Substitutions in a nanobody against a DUF6306 protein

The target is a DUF6306 domain-containing protein from a Desulfobacteraceae bacterium.

Target sequence: MSKIDTNTFLDFYNMLLEAERAGVTVLSEMNKQVGDQRLKPILEKFLRDEGVNCRILVSLIHDLNAEPSDKTGAFVDKIRALDNLDEKIQLLIRGQEWVARKIREFQSHLPAGSAFLFMDAIKVQHEENVDTLKKYFNR

Starting nanobody, numbered sequentially along the chain: QVQLQESGGGLVQPGGSLRLSCAASGSISSFRFLGWYRQPPGKQREWVATISRSGVGLYADSVKGRFAISRDNAKNTVYLQMNDLKPEDTAVYYCNASRFGNDSWGQGTQVTVSS

Every structure and binding effect described here is a computational prediction, not a measurement.

State whether S52F, Y59Q and R99V together are favourable or unfavourable for binding.

Result: Predicted to be strongly unfavourable. In the binder's CDR2, S52 hydrogen-bonds to target T8. F52 rests against target T8 and F106 but cannot make that bond, and binder F33 loses touch with target T8, D11 and F106, suggesting that the new ring crowds it. Q59, like Y59, only grazes target H109, while V99 in CDR3 gains a backbone hydrogen bond to target W98. The starting design remains the running best.

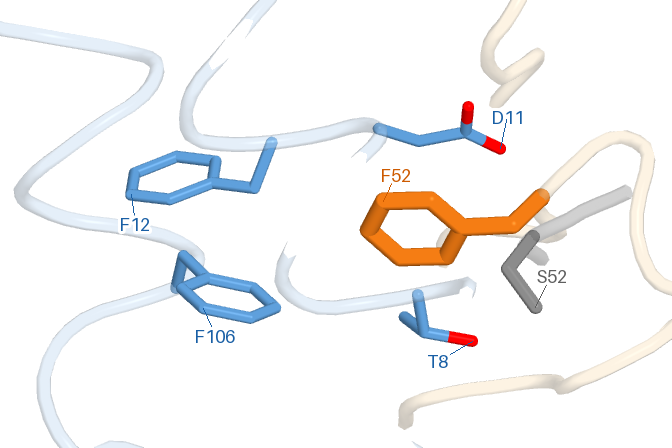
S52F near target T8, D11, F12 and F106, with the old side chain gray, the new one orange and target residues blue. Throughout, dashed lines are the polar contacts of just the one model drawn; the text counts only contacts that most of the models share.

Should the R32H, S54E, N102Q mutant bind worse than the running best?

Result: Yes, far worse in the model. Binder R32, in CDR1, forms salt bridges with target D11 and E18, S54 hydrogen-bonds to target D5 and T8, and N102 to target K78. The mutant docks differently, with H32 at target D63, E54 at target S59 and Q102 without a lasting partner. Removing a positive charge and adding a negative one plausibly suits the original acidic patch poorly.

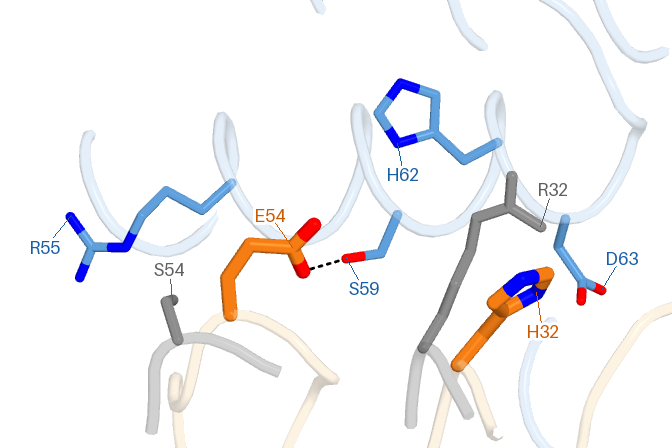
R32H and S54E near target R55, S59, H62 and D63, with the old binder overlaid on the new pose.

Should G55S be considered a downgrade from the running best?

Result: No, a predicted upgrade, and it is carried forward. Neither glycine nor serine at this CDR2 position holds a contact with the target, and binder S54 even loses its hydrogen bond to target T8. The contacts do not explain the gain.

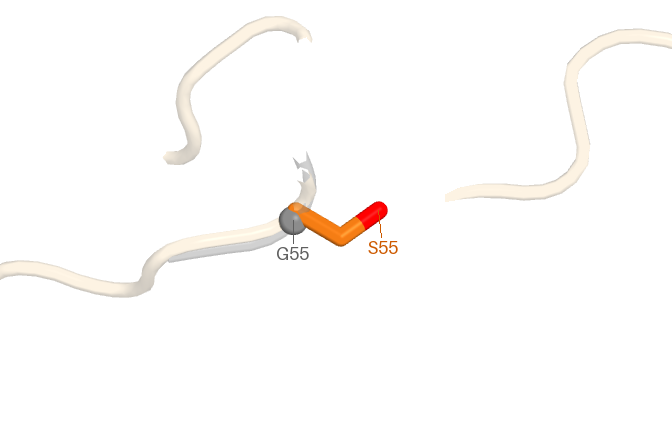
G55S, with no target residue close enough to be drawn.

Is complex formation favoured or disfavoured by R32D, F33N and L58I?

Result: Heavily disfavoured, by prediction. D32 gives up the arginine's salt bridges and puts a negative charge near target E18. In CDR1, binder F33 lies against target T8, D11, F12, M15 and F106, a largely nonpolar patch, whereas N33 only hydrogen-bonds to target K102. In CDR2, I58 keeps the leucine's contacts with target F106 and H109 but loses I4. Charge repulsion and the missing ring are both plausible causes.

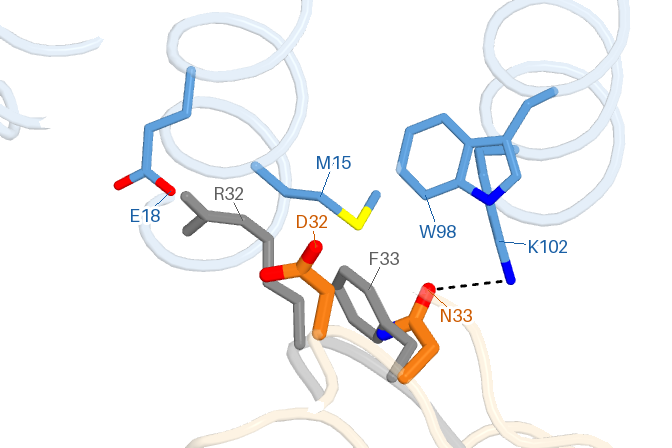
R32D and F33N near target M15, E18, W98 and K102, with the old binder overlaid on the new pose.

True or false: S52R, S98M and F100E would cost the binder some of its binding.

Result: True, the expected loss is large. The mutant cannot be placed reliably, so only the old contacts offer clues. Binder S52 and S98 are small hydrogen-bonding residues, paired with target T8 and K102. F100, in CDR3, sits among target A19, A22, F75, G95, W98 and V99, a hydrophobic pocket that probably accepts a charged glutamate poorly.

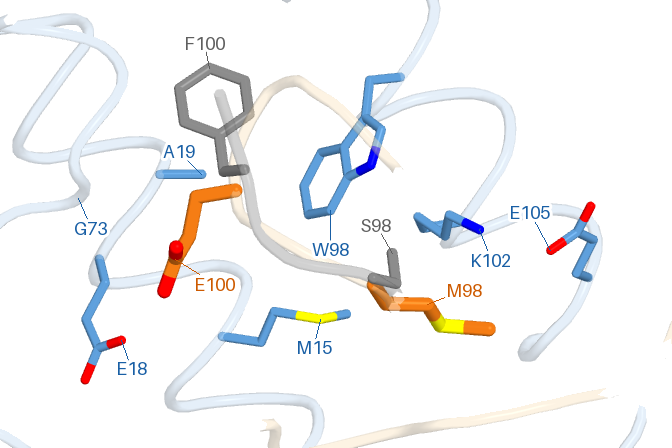
F100E and S98M near target M15, E18, A19, W98, K102 and E105.

Verdict on R53Q, V56P and D103S?

Result: Predicted to be severely detrimental, with no trustworthy binding geometry. The substitutions remove the charges that pair binder R53 in CDR2 with target D11, and binder D103 in CDR3 with target R101. Proline also replaces a valine that touches target I4, and may strain CDR2. Their separate shares are unknown.

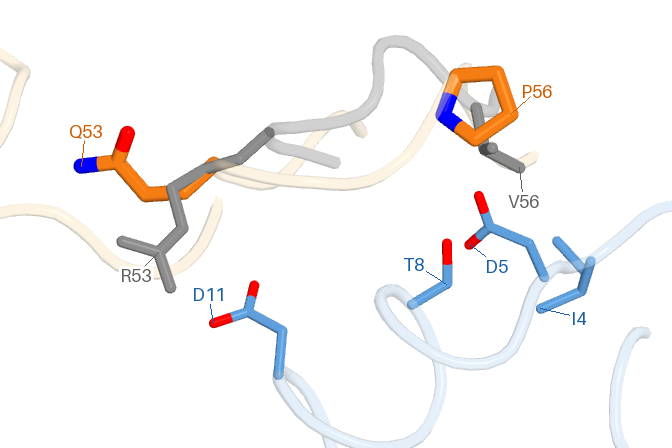
V56P and R53Q near target I4, D5, T8 and D11.

State whether F33I, R53Y and G101K together help or hinder binding.

Result: They are expected to hinder it greatly, and the mutant's placement is again uncertain. The binder gives up the F33 ring and the salt bridge from R53 to target D11. In CDR3, G101 hydrogen-bonds through its backbone to target K78, so a lysine there may bring both unwanted bulk and a like charge.

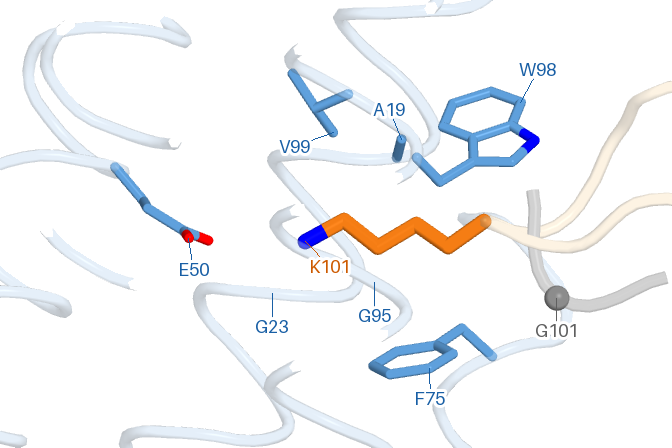
G101K near target A19, E50, F75, W98 and V99.

Should the F100L mutant bind worse than the running best?

Result: Yes, it is modelled as worse. Leucine is hydrophobic too, yet it leaves the phenylalanine's pocket to lie against target K71 and G73, with a backbone hydrogen bond to target A74. Binder Y59 also loses a backbone bond to target H109. Nonpolar character alone is apparently not enough at position 100.

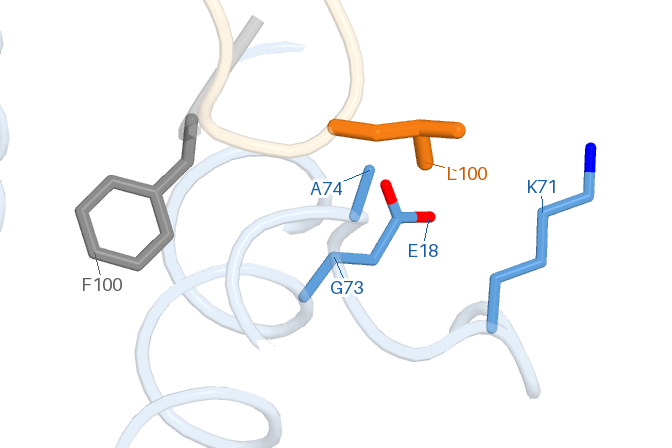
F100L near target E18, K71, G73 and A74, with the old binder overlaid on the new pose.

Is the V56K, R99V, N102D mutant a downgrade from the running best?

Result: No, it is a computed upgrade, and all three substitutions join G55S. Binder K56 keeps the valine's contact with target I4 and adds hydrogen bonds to target S2 and the K3 backbone. V99 bonds through its backbone to target W98, which R99 only brushes. N102 has no persistent partner in the G55S design, whereas D102 forms a salt bridge with target K78.

Each is a plausible contributor, but none is tested alone. R99V also appears in the first mutant, so the loss there more likely comes from its companions.

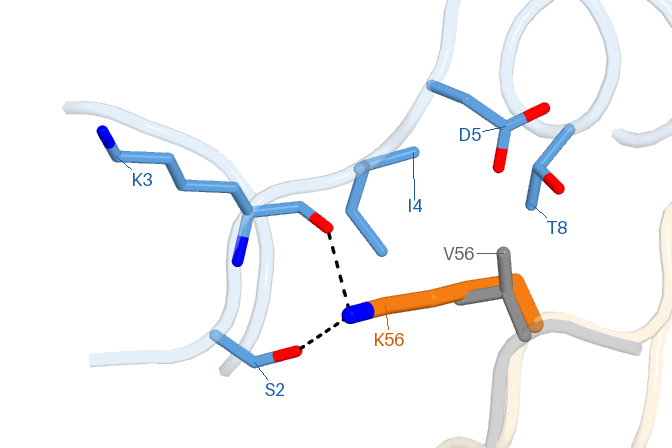
V56K near target S2, K3, I4, D5 and T8.

Is complex formation favoured or disfavoured by F31Y?

Result: Neither; the prediction is about the same, and F31 stays. Neither ring at this CDR1 position engages the target consistently, so the added hydroxyl seems to have little to gain or disturb.

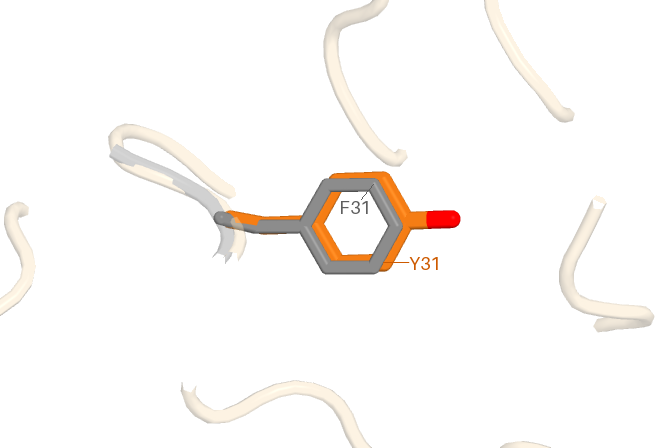
F31Y, with no target residue close enough to be drawn.

True or false: D103S would cost the binder some of its binding.

Result: True, much of it is predicted to go. Binder D103 hydrogen-bonds to target W98 and forms a salt bridge with target R101. The shorter, uncharged serine merely skims W98, and binder K56 loses its bond to target S2. As the only substitution here, D103S shows that the aspartate matters, probably through its charge and reach. It could also account for much of the earlier loss with R53Q and V56P.

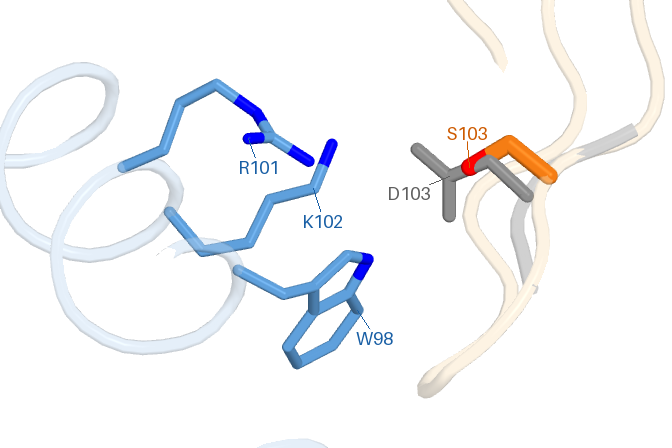
D103S near target W98, R101 and K102.

Verdict on F100V?

Result: Beneficial in the model, and it is carried forward. Valine keeps the phenylalanine's contact with target A19, gives up the rest of that pocket, and settles against target M15, E18 and G73. Binder D103 gains a salt bridge with target K102.

Since leucine fares worse than phenylalanine and valine better, smaller is not simply better. The compact, branched valine may let CDR3 seat more comfortably, although it is also tested in a binder that has changed since the leucine mutant.

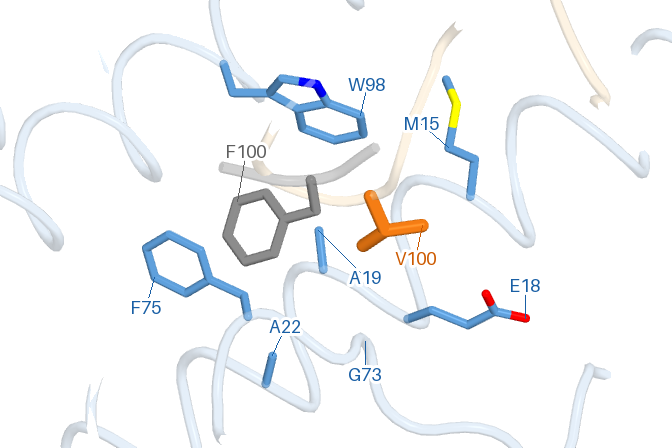
F100V near target M15, E18, A19, A22, G73, F75 and W98.

State whether R32K, F33Y and G101S together are favourable or unfavourable for binding.

Result: Very unfavourable, as computed, though each looks conservative. Binder K32 keeps the salt bridge to target E18 but not to D11, whereas arginine's broad charged tip reaches both. Y33 hydrogen-bonds to the target backbone at T8 and F12 but loses the snug contact with T8, D11 and F106. S101 meets target F75, and binder D103 loses its bridge to target K102. The CDR1 site may need a closer fit than these near matches offer.

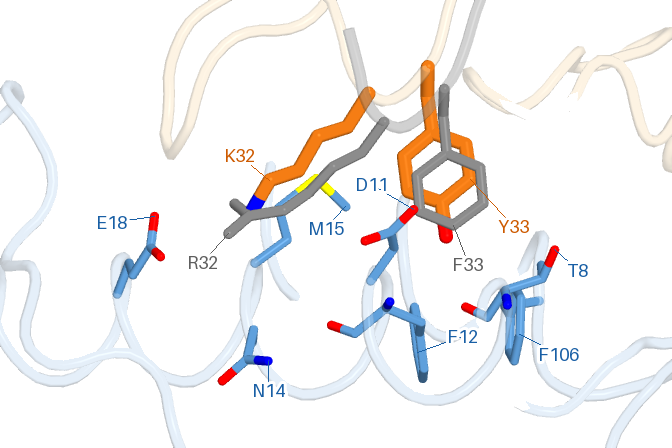
F33Y and R32K near target T8, D11, F12, M15, E18 and F106.

Should the R53K mutant bind worse than the running best?

Result: No, it is expected to bind about as well, and R53 stays. The arginine's salt bridge with target D11 dwindles to a glancing contact from the lysine. That bridge therefore seems dispensable, at least while the positive charge remains.

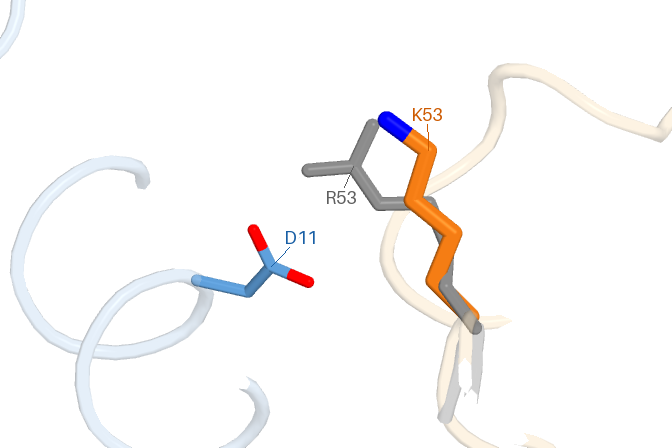
R53K near target D11.

Should the F33M, R53Q, L58I mutant be considered a downgrade from the running best?

Result: Yes, a steep predicted downgrade. Binder M33 still touches target D11, F12 and M15 but misses T8 and F106. Q53 trades the salt bridge to target D11 for a backbone hydrogen bond, while I58 retains the leucine's partners. Binder V100 also slips away from target M15 and E18. Losing the F33 ring is a plausible cause, but it is not isolated.

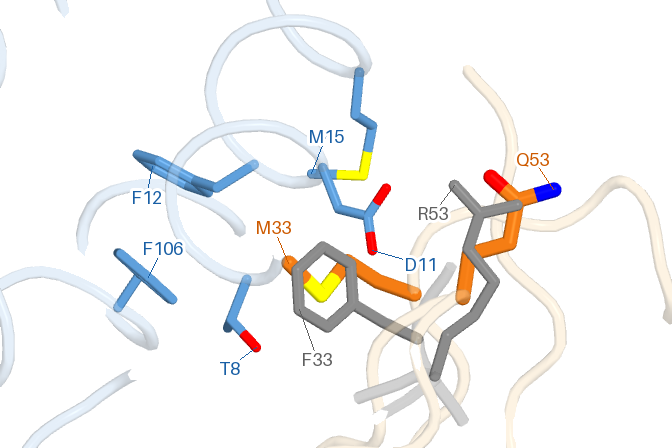
F33M and R53Q near target T8, D11, F12, M15 and F106.

The best design overall carries G55S, V56K, R99V, F100V and N102D. It is predicted to bind far better than the starting nanobody, with a confidently modelled interface.

Final sequence: QVQLQESGGGLVQPGGSLRLSCAASGSISSFRFLGWYRQPPGKQREWVATISRSSKGLYADSVKGRFAISRDNAKNTVYLQMNDLKPEDTAVYYCNASVVGDDSWGQGTQVTVSS

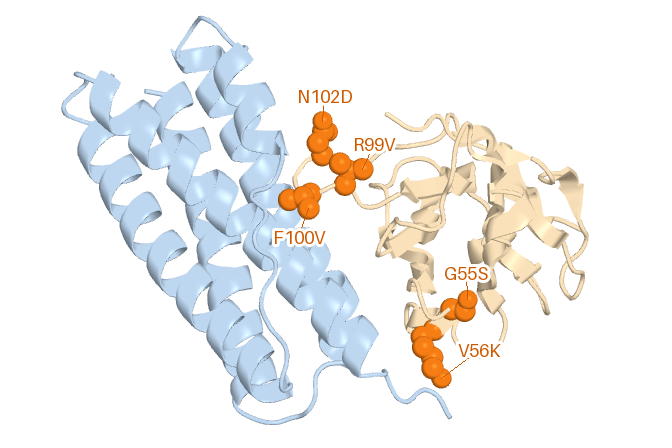
The final complex, with the target pale blue, the binder pale orange and side chains that differ from the start as orange spheres.

The predictions favour a binder with arginine at 32, spanning target D11 and E18, and phenylalanine at 33, covering the patch around target F12, M15 and F106. Every mutant that alters either fares much worse, though always with other substitutions present. In CDR2, they favour small hydrogen-bonding serines at 52 and 54 facing target T8 and D5, arginine or lysine at 53, and leucine at 58 against target I4, F106 and H109. Serine at 55 helps for reasons unseen, and K56 is retained although its contacts do not persist in the final model.

In CDR3, they favour valine at 100 and aspartates facing the target's basic residues: D102 at target K78 and, with the firmest evidence, D103 at target R101 and K102. Binder S98 and V99 add hydrogen bonds to target K102 and W98. Framework Y37 and W47 meet target E105 but are never varied.

The predictions argue against serine at 103 and leucine at 100. Less certainly, they argue against bulk at 52, acidic residues at 32, 54 or 100, and replacing the glycine at 101.